Target, a CENP-V/GFA domain-containing protein from Sphingomonadales: MTTEHKEGGCLCGKVRYSVAWPPLTIVTCACANCQRHSGGAVSVIAVSKREDLDLRGDLRSYTDKGHTGGDVYREFCPNCGSAVITDTPTARANEIIFIKAGTLDETRDLEPSAHCWTGEGQKWMVYPEGAPTMIQQEDF

Starting nanobody (VHH): QVQLQESGGGLVQAGGSLRLSCAVSGIFFDFDSMYWYRQAPGKQRELVAIIYKDGSTKYADSAKGRFTISRDNTKNTVYLQMDNLKPEDTAVYYCNALLLLLPYWGQGTQVTVSS

Co-folded model of the target and the binder:
Amino acid sequence: MTTEHKEGGCLCGKVRYSVAWPPLTIVTCACANCQRHSGGAVSVIAVSKREDLDLRGDLRSYTDKGHTGGDVYREFCPNCGSAVITDTPTARANEIIFIKAGTLDETRDLEPSAHCWTGEGQKWMVYPEGAPTMIQQEDF
Amino acid sequence: QVQLQESGGGLVQAGGSLRLSCAVSGIFFDFDSMYWYRQAPGKQRELVAIIYKDGSTKYADSAKGRFTISRDNTKNTVYLQMDNLKPEDTAVYYCNALLLLLPYWGQGTQVTVSS
């Protein structure tokens, strides 16, 4: 058996997780909500099977609305504020989950396969060639 | 732009078989995962089968042993082979695909299983 796992967690260490690697995909999202929620230029999101994530510790959820009006559950450590998980009713139905990949213990080798919402991105951002970029997504 | 089109539905007698297809057009990427759902009249839409990008599969209890999901990445097509069909399998079957955080749905294809 050759299944790899990666570890991650919140800044203070009260929330920890293990996730099977690789995820289904890794993307960036530069939408204004992702910028505000992360305090940065993008969110890097690993899309994983829900069953592949083993998370310990307590997250608090803030219910937000996405661009299409659907619920988005933004889960963060209540002690240190780290955003760790994003979840939605559709993700639950499809048995997937979104991990804020910046919370992984090792992030230098992350290679997003696509870049979403680049039309709301900061003007200085330059994206690697070869990965699709999407200025807007209608159903996000 | 992205479109999912189901085909292969129809009327079949109990014990028979059907093969559903879902063709995806308007894309240049592999899907993250693909799904078959079904909805019988007056009931909630329910998951039938999943195939993930890595090729692994998952089935609802009602489908295990009778249904097989598969994909042909060269044609951007997912299949649902349905064997030993029962009247309770009568429903509109929908394919669903996840691409770059977004779910896409087909229009559905009717499967009717007569006793």

The site centred on a largely hydrophobic set of target strands carrying Val27, Ile45, Ile96, Phe98 and Ala114, which the binder covered with leucines from CDR3. Binder CDR2 met a charged region made of target Lys49, Glu51 and Glu95, while binder Tyr35 and Tyr37 hydrogen-bonded to the target helix at Ala93 and Asn94. CDR1 also reached a target loop containing Pro132 and Met134.

Numbering is sequential along each chain, with no antibody scheme applied. None of these binders was made or tested, so all structures and binding effects are predictions.

## Design 1: L100I and L102I

The binder with L100I and L102I was predicted to match the starting design. Binder Ile100 kept the leucine's contacts with target Ala114 and Met134 and added Val27 and Cys116, while binder Lys53 settled against target Leu24. Binder Ile102 held on to target Gln137 but lost Asp139 and Phe140. The gains and losses may have cancelled, and the starting design remained the current lead.

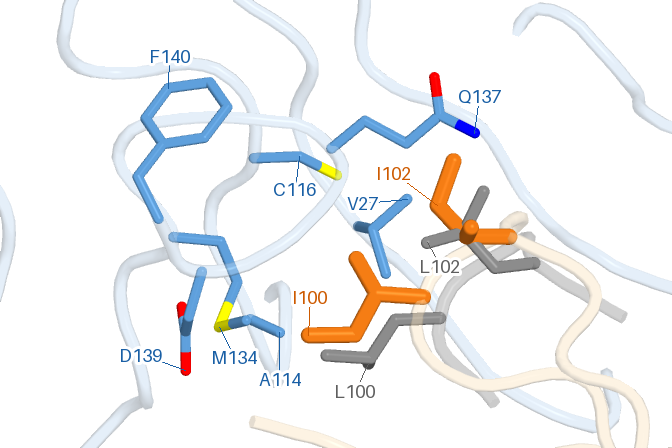
L100I and L102I, with old side chains in gray, new ones in orange, and target residues including Val27, Met134 and Gln137 in blue. Each close-up shows one of several predicted models, with close polar atoms joined by dashes; only those that persist from model to model count as bonds in the text.

## Design 2: L102M

Following L102M, the modelled complex was about equally stable. The methionine touched target Gln137 but gave up Asp139 and Phe140, and binder Lys58 lost its packing against target Glu95. Shedding these contacts cost little, which suggested that binder Leu102 was not an anchor. The mutation was not kept.

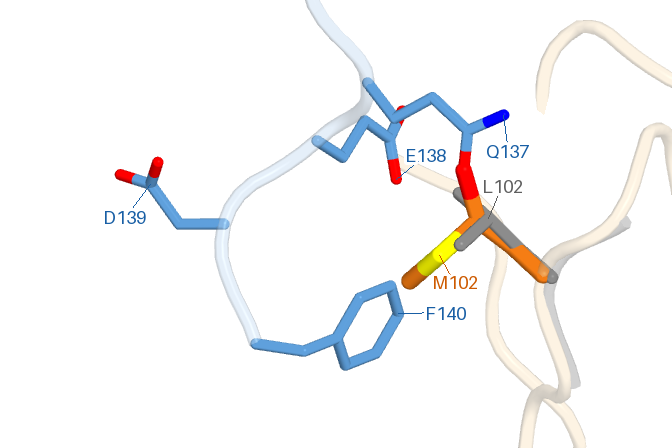
L102M beside target Gln137, Glu138, Asp139 and Phe140.

## Design 3: Y35S and L98N

The Y35S and L98N variant was predicted to bind the target far worse and was dropped. Binder Tyr35 had rested against target Asn94 and hydrogen-bonded to its backbone, and binder Leu98 had covered target Ile96. The variant could not be placed reliably, so its contacts were unknown. Serine was probably too short to replace the tyrosine, and asparagine was a polar partner for an aliphatic surface, but either mutation could have been responsible.

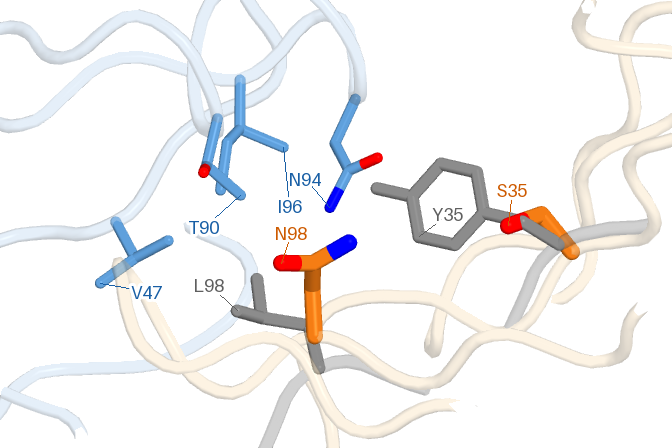
Y35S and L98N laid onto the earlier design's pose, near target Val47, Thr90, Asn94 and Ile96.

## Design 4: D54S

Following D54S, the complex showed severely impaired binding in the prediction. Binder Asp54 had formed a salt bridge with target Lys49, and with serine there no dependable binding mode emerged. Because this was a single mutation, it pointed directly at position 54, most likely at the negative charge that complemented the lysine. Aspartate stayed.

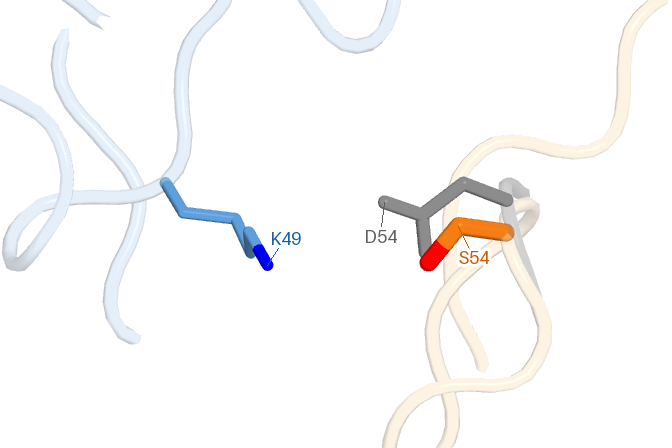
D54S next to target Lys49.

## Design 5: K53Y and S56G

With K53Y and S56G, the binder was predicted to grip the target far worse, and neither mutation was kept. Binder Lys53 had only grazed target Leu24, whereas binder Ser56 had hydrogen-bonded to target Lys49. The variant's position on the target was uncertain. Glycine removed the hydroxyl and may have loosened CDR2, although the bulky tyrosine could also have disturbed the loop.

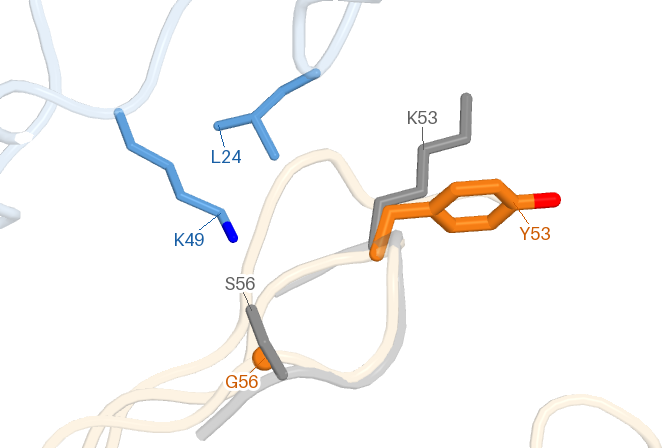
K53Y and S56G with target Leu24 and Lys49.

## Design 6: S33A

The S33A variant was expected to bind more strongly and became the current lead. Neither serine nor alanine at binder position 33 made lasting contact with the target, but binder Lys53 gained a hydrogen bond to the backbone of target Leu24. The benefit was presumably indirect, perhaps through a small change in how CDR1 supported CDR2.

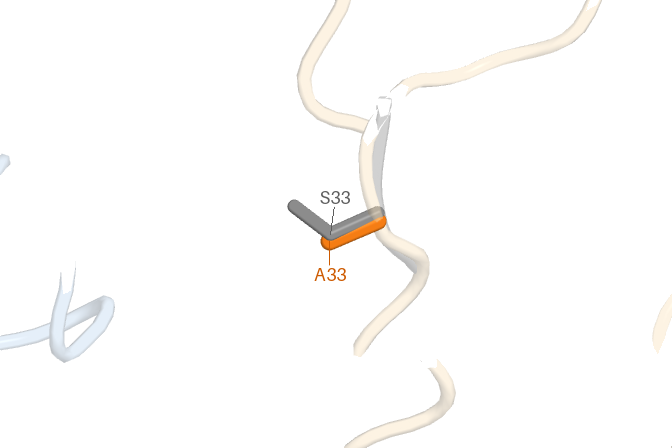
S33A, with no target residue close enough to be drawn.

## Design 7: F29R and D54L

The binder with F29R and D54L was predicted to underperform the current lead and was set aside. Binder Phe29 had lain against target Pro132 and Met134, and binder Asp54 had paired with target Lys49. Neither replacement engaged the target consistently. Given D54S, the missing salt bridge was a plausible cause, though the arginine's share could not be separated.

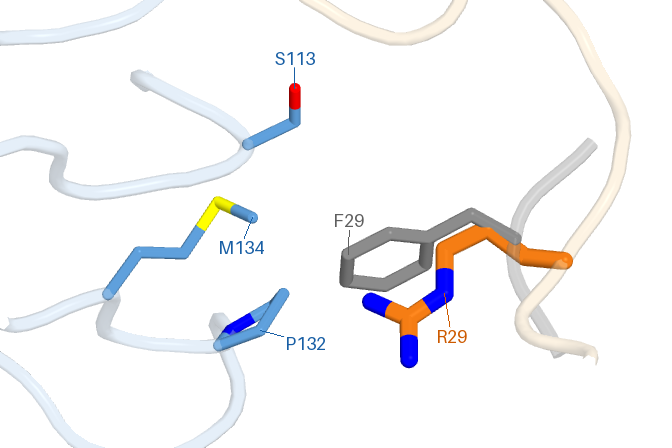
F29R near target Ser113, Pro132 and Met134.

## Design 8: L98G and L101I

Following L98G and L101I, the modelled complex was far less stable, so the current lead stood. Binder Leu98 had covered target Ile96, and binder Leu101 had nestled among target Val27, Ile45 and Phe98. No trustworthy arrangement was found for the variant. Glycine removed a hydrophobic side chain and isoleucine moved a branch closer to the backbone, either of which could have spoiled the fit against the strands.

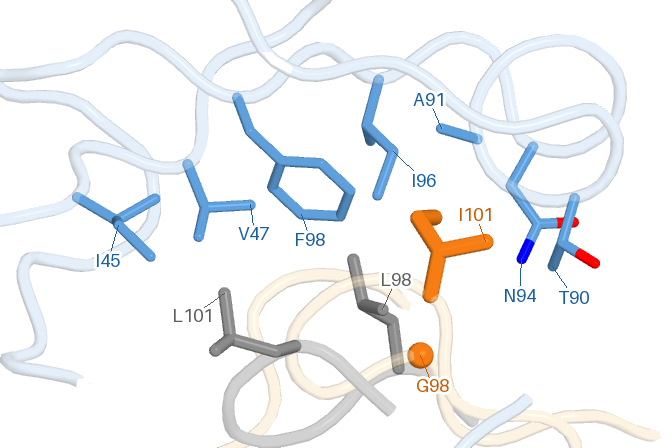
L98G and L101I laid onto the earlier design's pose, with target residues including Ile45, Ile96 and Phe98.

## Design 9: L102W

The L102W variant was predicted to bind the target about as well as the current lead and was not adopted. In that lead, binder Leu102 touched target Gln137, Glu138 and Phe140, whereas tryptophan touched only Gln137. In this setting the larger ring apparently found no extra surface to bury.

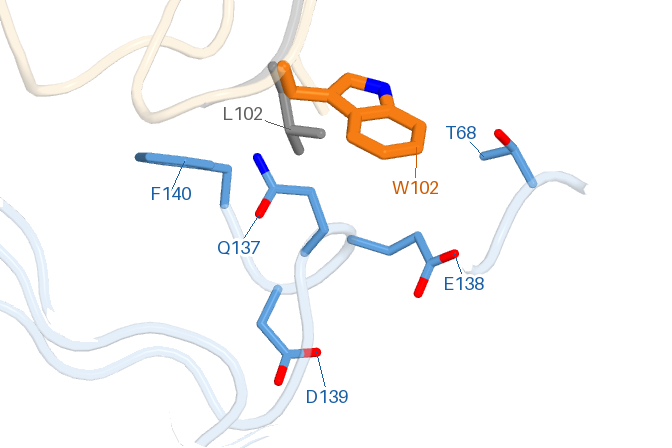
L102W with target Thr68 and the stretch from Gln137 to Phe140.

## Design 10: Y35H and L102H

Following Y35H and L102H, computed binding was impaired, and both were discarded. Binder His35 still touched and hydrogen-bonded to target Asn94, but no longer through the target backbone. Binder Tyr52 picked up a bond to that backbone, and binder Leu98 also met Asn94. However, binder Tyr37 lost its hydrogen bonds to target Ala93 and Asn94, and binder Asp32 left target Thr25.

Binder His102 retained target Glu138 but not Gln137 or Phe140. Since position 102 had tolerated other mutations, the rearranged network around the target helix seemed the likelier cause.

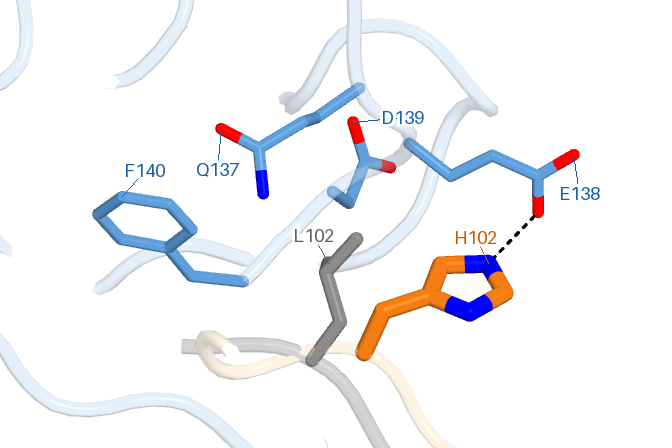
L102H beside target Gln137, Glu138, Asp139 and Phe140.

## Design 11: F29S

With F29S, the binder was predicted to grip the target better, and it became the current lead. Binder Ser29 made no stable contact, yet target Pro132 and Met134 stayed covered because the neighbouring binder Phe28 took over from Phe29. The loop may have presented a ring more comfortably from position 28. Removing a contact residue can pay off when a neighbour is able to replace it.

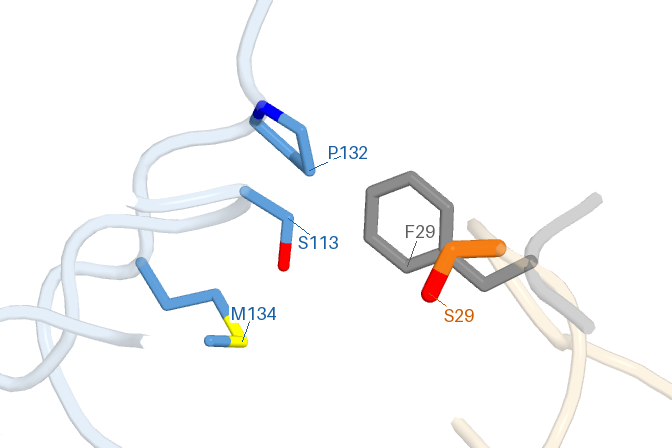
F29S near target Ser113, Pro132 and Met134.

## Design 12: D32G and L102W

The D32G and L102W variant was expected to bind more strongly, and both mutations were carried forward. Binder Asp32 had rested on target Thr25, while glycine only brushed target Leu24. Binder Leu102 had by now been touching just target Gln137, and tryptophan extended that to Cys116 and Trp117.

L102W alone had been neutral in an earlier background. The gain could therefore have come from the glycine, from a tryptophan better seated after the CDR1 changes, or from both.

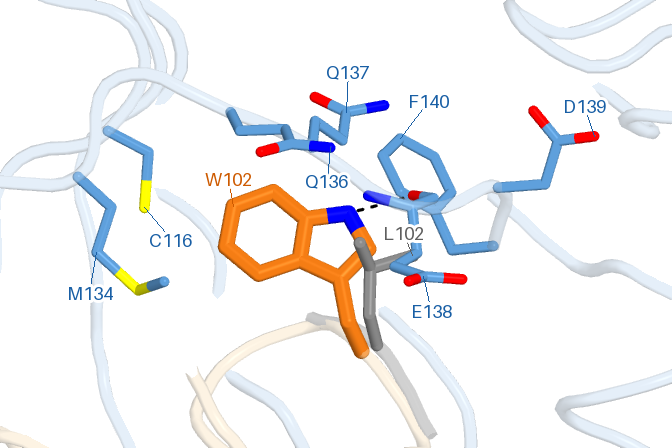
L102W among target residues including Cys116, Met134, Gln137 and Phe140.

## Design 13: F31I and S56Q

The binder with F31I and S56Q was predicted to outbind the current lead and replaced it. Binder position 31 had no persistent target contact before or after. Binder Gln56 kept the hydrogen bond to target Lys49, lay along that side chain and also bonded to target Glu51. Meanwhile, binder Phe28 lost target Pro132, and binder Asn96 lost its bond to target Asn94.

Glutamine's longer reach and its amide, which both donates and accepts hydrogen bonds, plausibly suited the lysine and glutamate pair. An indirect contribution from F31I remained possible.

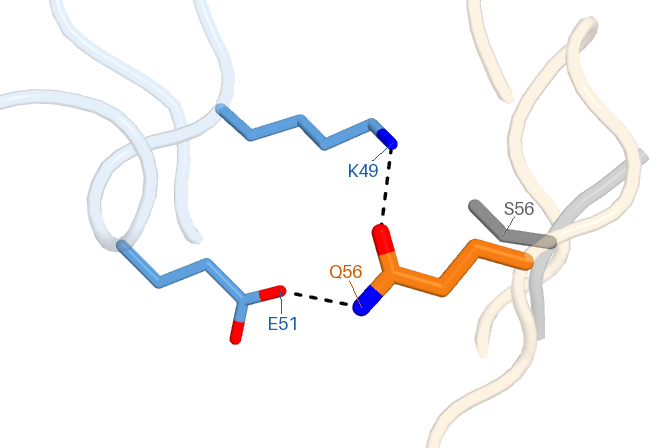
S56Q with target Lys49 and Glu51.

## Design 14: L101T

Following L101T, the modelled complex was far less stable. Binder Leu101 had filled the space among target Val27, Ile45 and Phe98, whereas threonine scarcely reached Phe98. Binder Asn96 regained its hydrogen bond to target Asn94, but that did not compensate. The shorter, more polar side chain probably left the hydrophobic patch poorly covered, and leucine was retained.

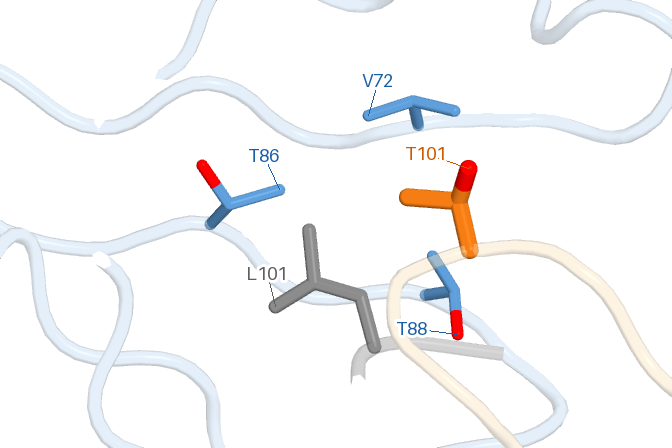
L101T, with the old binder laid onto the new pose, near target Val72, Thr86 and Thr88.

## Design 15: F28I and Y104N

The F28I and Y104N variant was predicted to bind the target far worse and was rejected. Binder Ile28 touched target Pro132 in place of the phenylalanine's contact with Met134. Binder position 104 had no regular target contact with either side chain. These contacts did not readily explain so large a drop. The ring at 28 may have mattered, or Tyr104 may have supported the shape of CDR3.

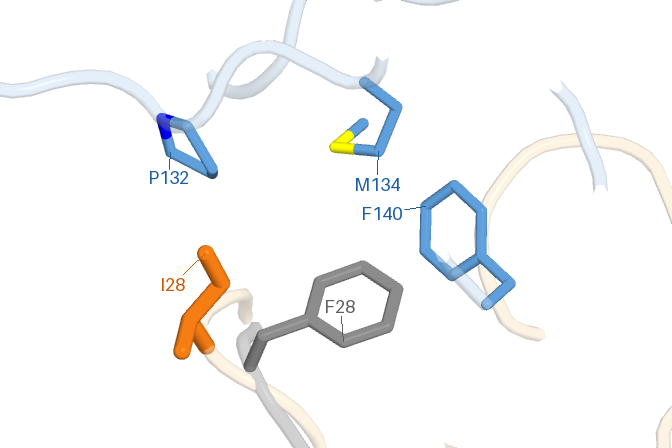
F28I near target Pro132, Met134 and Phe140.

## Design 16: Y52L and L100M

Following Y52L and L100M, predicted binding was heavily impaired, and the current lead was unchanged. Binder Tyr52 had leaned on target Leu24 and Lys49, and binder Leu100 on target Val27, Ala114 and Met134. The variant had no reliable placement from which to read new contacts. Both replacements were hydrophobic, so shape or the lost tyrosine hydroxyl may have mattered, but the effects could not be separated.

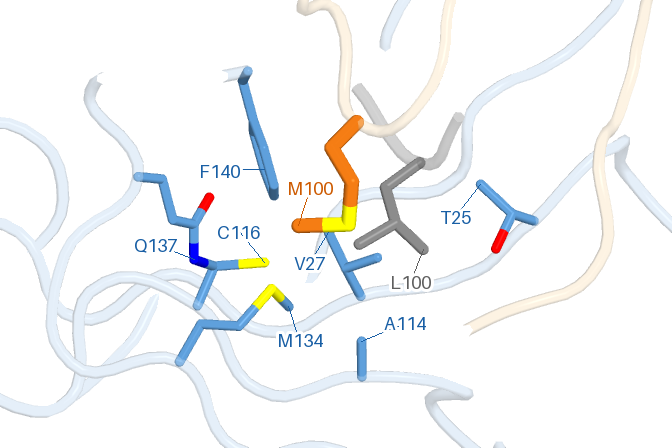
L100M laid onto the earlier design's pose, with target residues including Val27, Ala114 and Met134.

## Design 17: N96Y and L101F

With N96Y and L101F, the binder was predicted to grip the target far worse, and neither was kept. Binder Tyr96 packed against and hydrogen-bonded to target Asn94, which the asparagine had hardly reached. Binder Phe101 kept target Ile45 and Phe98 but lost Val27.

Further away, binder Phe28 left target Met134, binder Pro103 left target Thr90, and binder Tyr37 lost its bond to the backbone of target Ala93. Such scattered losses suggested that the added bulk had shifted the binder's seating.

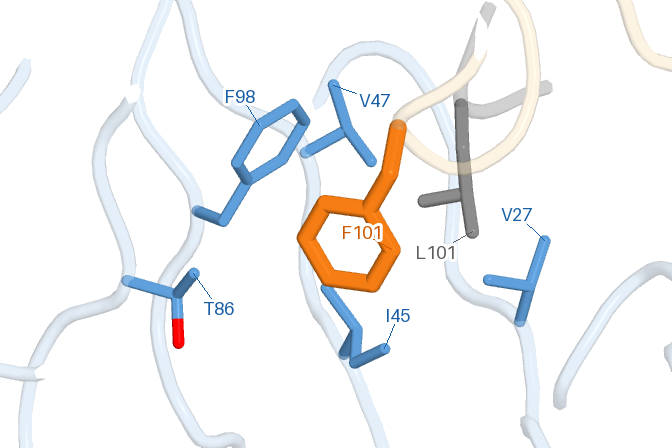
L101F among target Val27, Ile45, Val47, Thr86 and Phe98.

## Design 18: G32R and L100I

The G32R and L100I variant was expected to bind far less strongly and was dropped. Binder Arg32 lay against target Leu24 and Thr25, much closer contact than glycine had made, and hydrogen-bonded to the Leu24 backbone. Binder Lys53 lost its own packing and bond there. Binder Ile100 kept target Ala114 and Met134 but lost Val27, and binder Phe28 left Met134, although binder Asn96 regained its bond to target Asn94.

L100I had been tolerated alongside L102I earlier, so crowding by the arginine was a reasonable but unproven explanation.

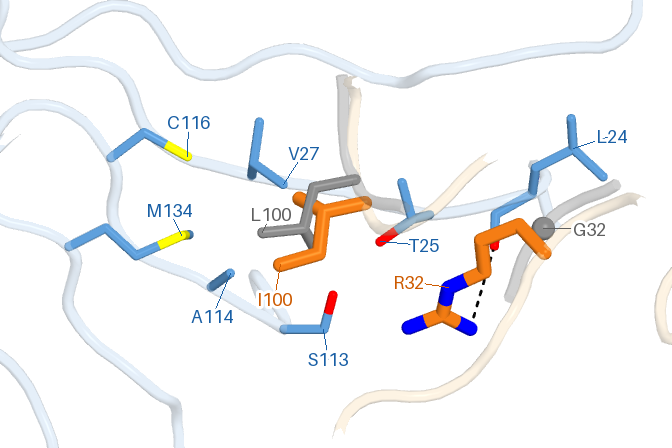
G32R and L100I with target residues including Leu24, Thr25, Val27, Ala114 and Met134.

## What the predictions favored

The best binder was design 13, which carried F29S, F31I, D32G, S33A, S56Q and L102W. It was predicted to bind far better than the start, with a confidently modelled interface.

Final sequence: QVQLQESGGGLVQAGGSLRLSCAVSGIFSDIGAMYWYRQAPGKQRELVAIIYKDGQTKYADSAKGRFTISRDNTKNTVYLQMDNLKPEDTAVYYCNALLLLWPYWGQGTQVTVSS

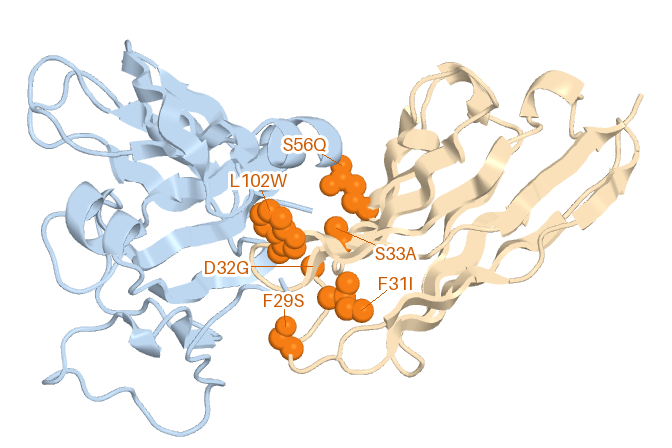
The whole final complex, with the target in pale blue, the binder in pale orange and side chains that differ from the start as orange spheres.

On the target's hydrophobic strands, the predictions favored leucines at binder positions 98, 100 and 101. The evidence was clearest for Leu101, which sat against target Val27, Ile45 and Phe98. At the target helix, they favored binder Tyr35 and Tyr37 hydrogen-bonding around Ala93 and Asn94.

The charged region was best served by complementary CDR2 side chains: an acid at binder position 54 for target Lys49, binder Gln56 bridging target Lys49 and Glu51, and binder Lys58 pairing with target Glu51 and Glu95. Binder Tyr52 and Lys53 covered target Leu24 alongside them.

In CDR1, the favored designs had small residues at 29, 32 and 33, with Phe28 resting on target Met134. Binder position 102 was permissive, and its contacts varied, with Trp102 lying against target Phe140 in the final model.

The predictions argued most directly against removing the charge at binder position 54 or putting a small polar residue at 101. Paired mutations also cautioned against shrinking binder Tyr35 or Leu98, replacing the rings at 28, 52 or 104, and adding bulk at 32, 96 or 101, even when the larger side chain offered a new hydrogen bond.